Shaping an antibody Fv against an Actinomycetes peptidase

A tyrosine on a short helical stretch stood out in this site, with all but its neighbors' share of heavy-chain attention drawn from two loops, CDR-H1 and CDR-H3. It belonged to the target, a peptidase from an Actinomycetes bacterium, shown here as a sequence that may be only one domain: MVLHISAQFVAEIWDEAEAAHPDEACGVIAGAIGTDSPTRHIPMVNAAHSPTFYEFESGDLLRLYREFDDRDEEPVVIYHSHTSTEAHPSRTDIAYASEPGAHYVLVSTREEIASRSEFRSFRIIDGVVTEEEVVIT

The starting binder was an antibody Fv: VH: EVQLVESGGGLVQPGGSLRLSCAASGFTFDLLMMNWVRQAPGKGLEWVSWIRGDGELTYYADSVKGRFTISRDNAKNSLSLQMNSLRDEDTAVYYCARVKFFILRLYIDVWGQGTTVTVSS VL: DIQMTQSPSSVSASVGDRVTITCRASQGISRIVAWYQQKPGKAPKFLIYAASRLLSGVPSRFSGSGSGTDFTLTISSLQPEDFATYYCLQALEDPRTFGGGTKVEIK

A model of the two together, with the target as the first chain:
């Protein structure tokens, strides 16, 4: 299992996570259906207003689905940030996951002036978490 | 195996009270939003209420707001619905329901078997 | 609140028939629709999310389509176990709202 993701998208996710700190950032990277290829970054507002849970606002979600229809896309990467714990799916993240085909990307802003070293990708299938390699292109 | 088992239904007079319970097993109950959905005899499904996994946020349908209180005891894996000032139109089968994310939105994915509330003079 | 109008309210069909059930939302909800199957005396069973995505274990004779306001559930070749009531649900906003149901009965 491998996630291939551009350096630009990696940088954008980190920028969002740092700007949102101490709140969790979240978003999606879309790609053409069936390609497993992240090609379009869609930052999202965390409607839950919580450092430990995220949910997309309904207006943002409507726009997202409309764009998926218009472009024949699907979510390839579903990402969020942690602000005080490691970049690994929490018990809550695992309990809510039900997209086995998606790459669940986590970053963590818990370290002071760290090198942006906690960028990790996972598959979550029936509650089982498997970490995968990230190849930056 | 995920299971949701409701109890506490029965016959009650208008203006009366009942407390429904839902016992959850087979999943990490304390993390997931839980719902109550009801179905009047011969009618369709009506969403009633939800409560966030931590119990800190709740939401109610207008038809029950102020009369019903959803709560959870995460140590006991139990969801409750306290129903006060019951009316004839509250007669229904009450279902406990779990949600999960599917393509970035929460859907009800598992239902209990239901418990019957009858409000009758 | 978003209203979901489901039709027909009932349909009589034979084993092997193609059955089509429709659901209409009072405002645009994209594909944010689920379908549920309910047999008498039983809890609803989750069949389809996002208008067209089948849950694991759901027979391929079930399909869903639609976006915006108009949605369809199709059973391509009705089987004995498919006689039930079917409900759509909009999952875009609270309160989540169900269609009125379509009862599929044996002819």
């Amino acid at each position: 299992m491998v996630l291939h993701i551009s350096a630009q998208f990696v940088a954008e996710i980190w920028d969002e996570a740092e700007a949102a700190h101490p709140d969790e950032a979240c978003g999606v990277i879309a790609g053409a259906i069936g390609t497993d290829s992240p090609t379009r970054h869609i930052p999202m507002v965390n409607a839950a207003h919580s450092p430990t849970f995220y949910e997309f606002e309904s207006g943002d979600l409507l726009r997202l689905y409309r764009e998926f229809d218009d472009r024949d896309e699907e979510p390839v990467v579903i990402y969020h940030s942690h602000t005080s714990t490691e970049a690994h799916p929490s018990r809550t993240d695992i309990a809510y996951a039900s997209e086995p085909g998606a790459h669940y990307v986590l970053v963590s802003t818990r370290e002071e002036i760290a090198s942006r070293s906690e960028f990790r990708s996972f598959r979550i299938i029936d509650g089982v978490v498997t970490e995968e390699e990230v190849v930056i292109t | 195996e995920v299971q949701l088992v409701e109890s506490g239904g029965g016959l009650v007079q208008p203006g009366g009270s009942l407390r429904l319970s839902c016992a959850a097993s087979g999943f990490t109950f304390d993390l997931l939003m839980m719902n109550w959905v009801r179905q009047a005899p011969g009618k369709g499904l009506e969403w009633v209420s939800w409560i966030r996994g931590d119990g800190e946020l709740t939401y109610y349908a207008d038809s029950v707001k102020g009369r019903f209180t959803i709560s959870r005891d995460n140590a006991k894996n139990s969801l409750s619905l306290q129903m006060n000032s019951l009316r004839d139109e509250d007669t229904a089968v009450y279902y406990c329901a779990r949600v999960k994310f599917f393509i970035l939105r929460l859907y009800i994915d598992v239902w209990g078997q239901g418990t019957t509330v009858t409000v009758s003079s | 609140d978003i209203q979901m109008t489901q039709s027909p309210s009932s349909v009589s069909a034979s084993v092997g028939d193609r059955v089509t059930i429709t659901c209409r939302a009072s405002q645009g909800i994209s594909r944010i629709v689920a379908w549920y199957q309910q047999k008498p005396g039983k809890a609803p069973k989750f069949l389809i999310y996002a208008a067209s995505r089948l849950l694991s274990g759901v027979p391929s004779r079930f399909s869903g389509s639609g976006s915006g306001t108009d949605f369809t559930l199709t059973i391509s070749s009705l089987q004995p176990e498919d006689f039930a009531t079917y409900y759509c649900l909009q999952a875009l906003e609270d309160p989540r709202t169900f269609g009125g149901g379509t009862k599929v009965e044996i002819k």

Structures and outcomes alike were computed rather than measured, so every statement about binding is a prediction from a modeled interface. Binder residues carry H: or L: for the heavy or light chain and are numbered sequentially along each chain, not by an antibody scheme. Target residues, such as that tyrosine, Tyr96, have no prefix. Each trial edited the best design so far, called the working design, and was compared with it.

The first trial scored L:E93D, and the predicted verdict was neutral. In CDR-L3, L:Glu93 had only grazed Ser58. The shorter aspartate hydrogen-bonded to that serine, as did the backbone of L:Leu92, while H:Lys100 lost a bond to the backbone of Ala95. These changes may have offset one another, and the edit was not kept.

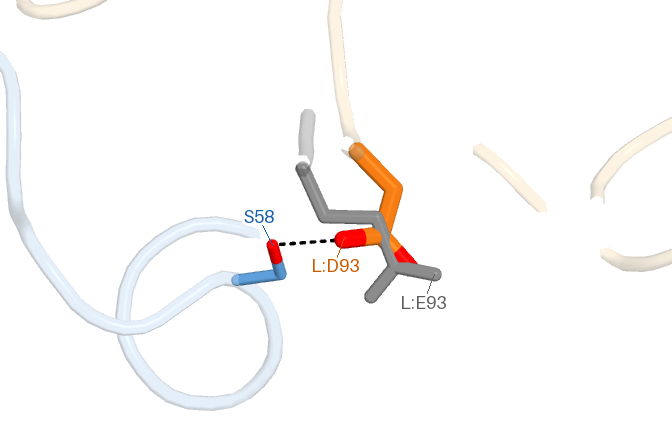
L:E93D beside target Ser58, with the old side chain gray, the new one orange and the target blue. The close-ups each come from a single predicted structure, whose polar contacts are dashed; the discussion ignores those that don't recur across predictions.

In silico, L:I32R lowered affinity for the target. L:Ile32, in CDR-L1, had rested against Leu61 and Tyr65, one helical turn apart. Arginine could not be placed with confidence, so its contacts were unknown. A long, charged side chain probably suited this hydrophobic patch poorly, and isoleucine stayed.

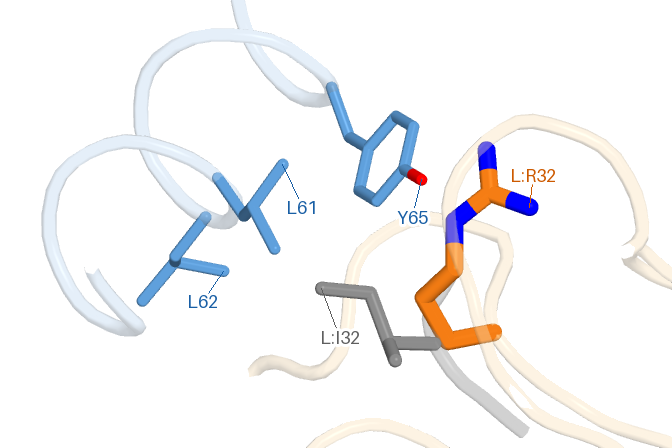
L:I32R with target Leu61, Leu62 and Tyr65.

H:L31V left the Fv a stronger predicted binder. In CDR-H1, H:Leu31 had packed against Arg91, Thr92 and Ala95, and its backbone had hydrogen-bonded to Tyr96. Valine retained only the packing with Arg91 and Thr92. Elsewhere, H:Lys100 lost its bond to Ala95 and H:Ile103 lost contact with Pro75. The contacts did not explain the gain, though a compact side chain may have fitted more easily. The edit entered the working design.

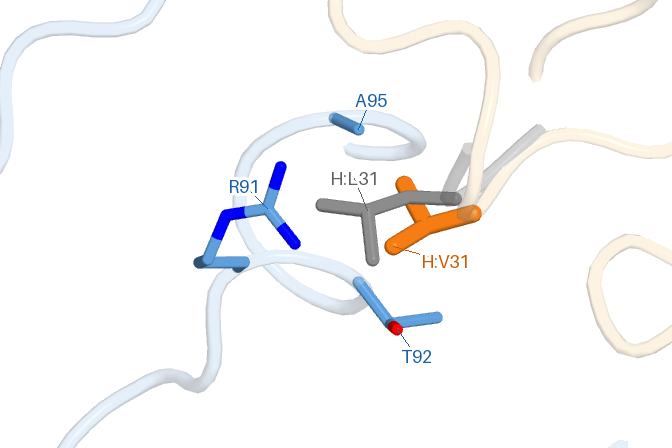
H:L31V with target Arg91, Thr92 and Ala95.

The next trial scored L:R31K, with a computed verdict of no real change. L:Arg31, in CDR-L1, had lain against Tyr65 and Asp69 and formed a salt bridge with the aspartate. Lysine did the same, suggesting that either positive side chain could serve. Arginine was retained.

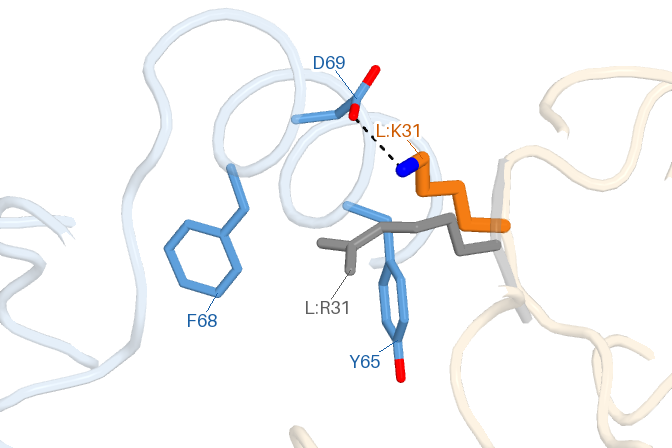
L:R31K with target Tyr65, Phe68 and Asp69.

In silico, H:V31N weakened binding. Valine had packed against Arg91 and Thr92, whereas asparagine contacted only Thr92 and hydrogen-bonded to it. H:Lys100 recovered its bond to Ala95, but L:Ile32 lost contact with Leu61. An amide gives up bonds to water on entering an interface, so its new bond may have brought little net benefit. Together with the leucine result, this suggested a preference for a small nonpolar side chain, and valine stayed.

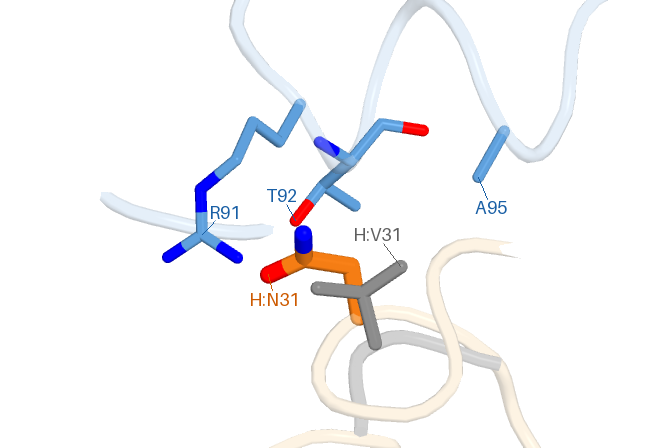
H:V31N with target Arg91, Thr92 and Ala95.

L:S30D left the Fv about as good a binder in the prediction. L:Ser30, in CDR-L1, had lightly brushed Leu62, Tyr65, Arg66 and Asp69. Aspartate packed against Tyr65 but brought its negative charge close to Asp69. Repulsion plausibly canceled the added packing, and the edit was set aside.

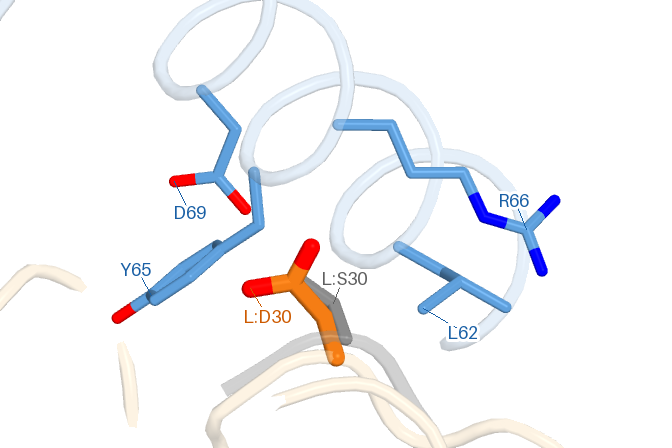
L:S30D with target Leu62, Tyr65, Arg66 and Asp69.

When H:F101M was scored, the verdict was a predicted gain. In CDR-H3, H:Phe101 had packed against Tyr96 and used its backbone to bond with Ser98 and the backbone of Tyr96. Methionine preserved both Tyr96 interactions and reached Tyr54, although the Ser98 bond disappeared. H:Lys100 regained its bond to Ala95, and H:Arg105 lost its salt bridge with Glu55. A flexible thioether chain may have settled among the target's aromatic rings better than a rigid phenyl group. The edit was carried forward.

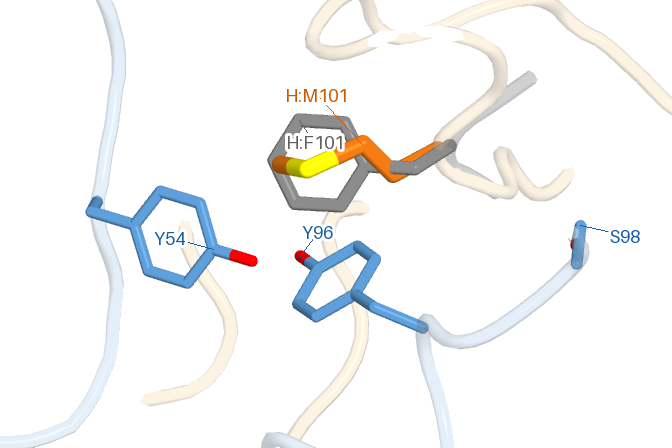
H:F101M with target Tyr54, Tyr96 and Ser98.

In silico, L:R31K on this updated working design made little difference to affinity. Lysine preserved arginine's Tyr65 contact and Asp69 salt bridge and also packed against Asp69. Tyr65 gained hydrogen bonds from H:Tyr107 and the backbone of H:Phe102, and H:Ile103 reached Phe68. The extra contacts brought no clear predicted benefit, so arginine stayed.

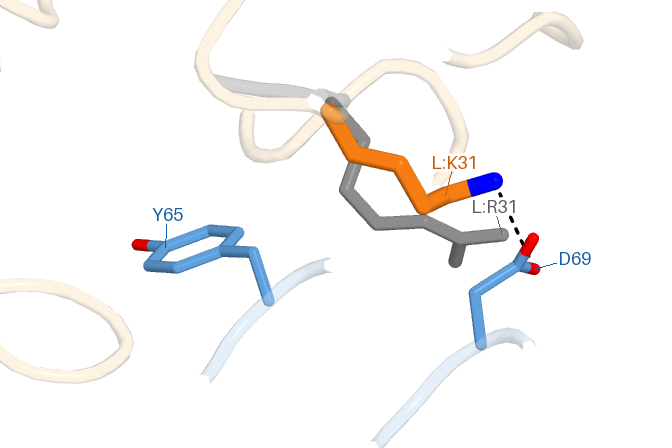
L:R31K with target Tyr65 and Asp69.

H:D30Q left the Fv a weaker predicted binder. H:Asp30, in CDR-H1, had formed a salt bridge with Arg91, which the neutral glutamine scarcely reached. Loss of the charge pair was the likely cause, and the working design kept aspartate.

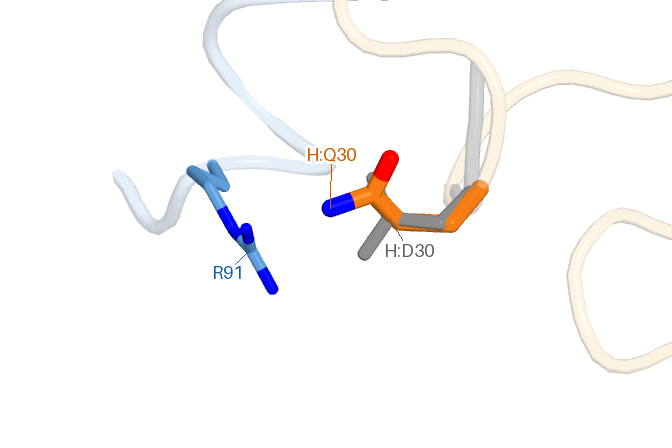
H:D30Q with target Arg91.

Scoring H:R105V returned a large predicted gain. H:Arg105, in CDR-H3, had already lost its Glu55 salt bridge and was only packing against Leu61. Valine packed against both Leu61 and Tyr65. Farther away, H:Arg52 and H:Asp54 met Phe53, while H:Val31 gained a backbone bond to Tyr96 and lost contact with Arg91. Replacing an apparently unpaired charge with a compact hydrophobic group probably suited this nonpolar helix face, and may have let the other loops settle. Valine joined the working design.

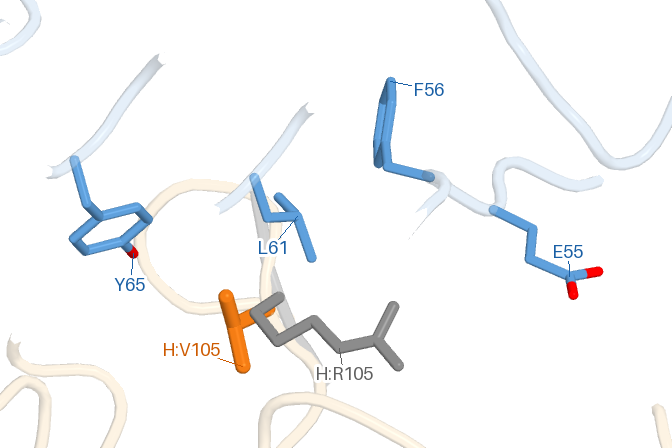
H:R105V with target Glu55, Phe56, Leu61 and Tyr65.

In silico, L:R31K with that valine in place left affinity about the same. Lysine packed against Asp69 where arginine had packed against Tyr65, but the Asp69 salt bridge survived. That charge pair had persisted in each background, which probably explained why the swap was tolerated. The edit was not adopted.

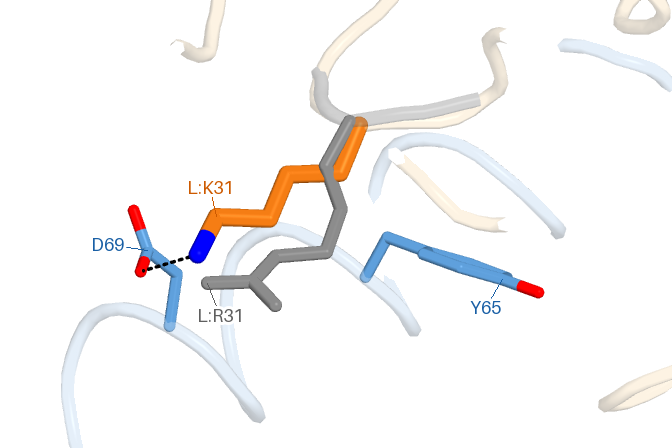
L:R31K with target Tyr65 and Asp69.

H:V105P left the Fv a far weaker predicted binder. Proline kept valine's contact with Tyr65 but not with Leu61. The bonds from H:Val31 to Tyr96 and from H:Lys100 to Ala95 disappeared, as did packing between H:Met101 and Phe56. New contacts of H:Leu104 with Leu61 and Leu64, and a bond from L:Ser30 to Asp69, did not compensate. Proline restricts the backbone and lacks an amide hydrogen, so it may have distorted the loop despite being small and nonpolar. Valine was retained.

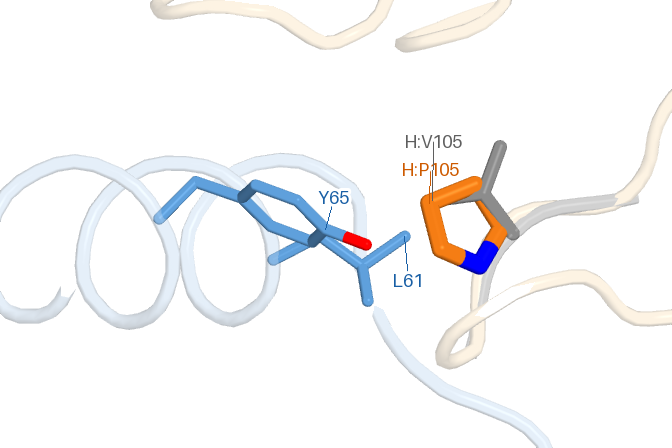
H:V105P with target Leu61 and Tyr65.

For H:I103F, the computed verdict was a loss. In CDR-H3, H:Ile103 had packed against Tyr65, Pro75 and Glu99, with backbone bonds to Tyr65 and Glu99. Phenylalanine preserved all but the Tyr65 packing. L:Ser30 gained a bond to Asp69, but H:Val31 lost its bond to Tyr96, and H:Arg52 and H:Asp54 no longer packed against Phe53. The bulkier ring may have shifted how the Fv sat, and isoleucine stayed.

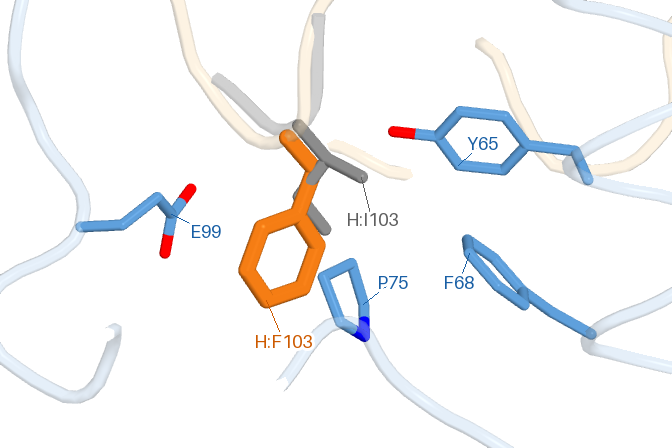
H:I103F with target Tyr65, Phe68, Pro75 and Glu99.

In silico, H:R52T did not appreciably alter affinity. At this CDR-H2 position, threonine lay against Phe53 as arginine had. H:Met33 replaced H:Asp54 against that ring, H:Val31 exchanged its Tyr96 bond for packing with Arg91, and L:Arg53 lost its salt bridge with Glu74. Contact with Phe53 apparently did not require a long, charged side chain. The working design was unchanged.

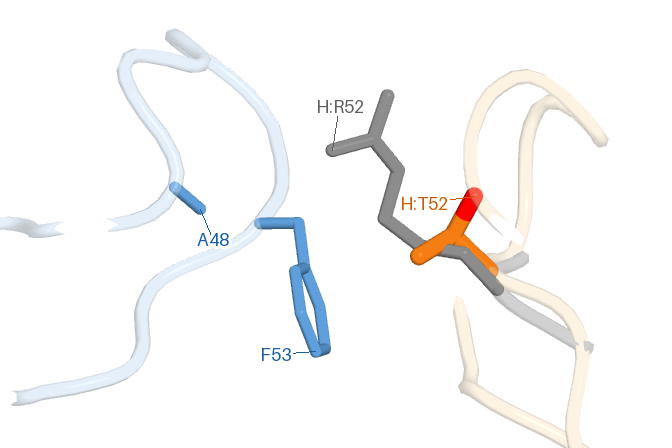
H:R52T with target Ala48 and Phe53.

L:I32M left the Fv a weaker binder by prediction. Methionine kept isoleucine's contacts with Leu61 and Tyr65 and added Leu62, while H:Leu104 reached Ile78. However, H:Val31 lost its Tyr96 bond, H:Asp54 left Phe53, and H:Met101 left Phe56. Since arginine had also fared worse, this position seemed to prefer a short, branched side chain to a long, flexible one. The edit was dropped.

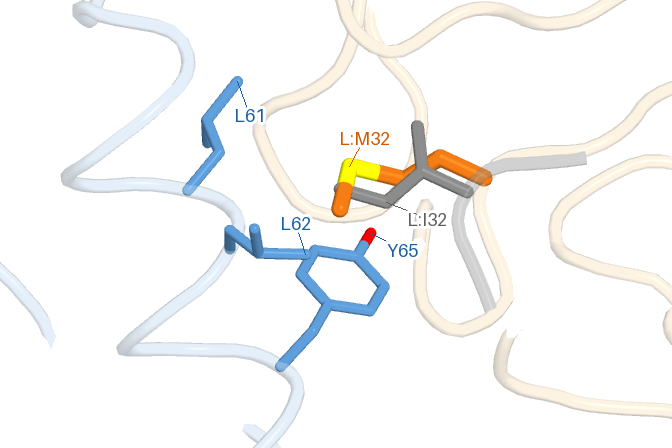
L:I32M with target Leu61, Leu62 and Tyr65.

The best design overall combined H:L31V, H:F101M and H:R105V. It was predicted to bind far better than the start, and its interface was modeled with confidence. Its sequence was: VH: EVQLVESGGGLVQPGGSLRLSCAASGFTFDVLMMNWVRQAPGKGLEWVSWIRGDGELTYYADSVKGRFTISRDNAKNSLSLQMNSLRDEDTAVYYCARVKMFILVLYIDVWGQGTTVTVSS VL: DIQMTQSPSSVSASVGDRVTITCRASQGISRIVAWYQQKPGKAPKFLIYAASRLLSGVPSRFSGSGSGTDFTLTISSLQPEDFATYYCLQALEDPRTFGGGTKVEIK

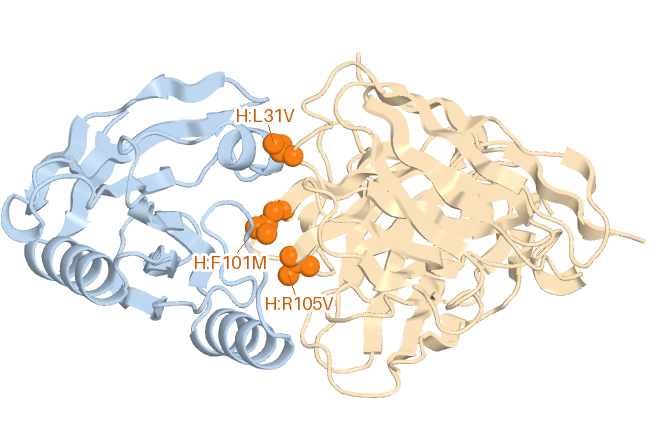
The final complex, with the target pale blue, the binder pale orange and the side chains changed by H:L31V, H:F101M and H:R105V as orange spheres.

Taken together, the predictions favored a largely hydrophobic CDR-H3 spanning the two helical regions around Tyr65 and Tyr96. Compact H:Val105 against Leu61 and Tyr65 gave the largest gain, flexible H:Met101 suited Tyr54, Phe56 and Tyr96, and branched aliphatic side chains were preferred at H:Val31, H:Ile103 and L:Ile32. Backbone hydrogen bonds to Tyr96 and the packing of H:Leu104 against Val28, Met44 and Phe56 also supported the modeled interface, though no trial isolated their contribution.

Around that core, the predictions favored paired charges: an acid at H:Asp30 facing Arg91, and either arginine or lysine at L:31 facing Asp69. They were indifferent to the edits tried at L:Ser30, L:Glu93 and H:Arg52. They disfavored removing the charge at H:30, a polar amide at H:31, an aromatic ring at H:103, long side chains at L:32, and arginine or proline at H:105.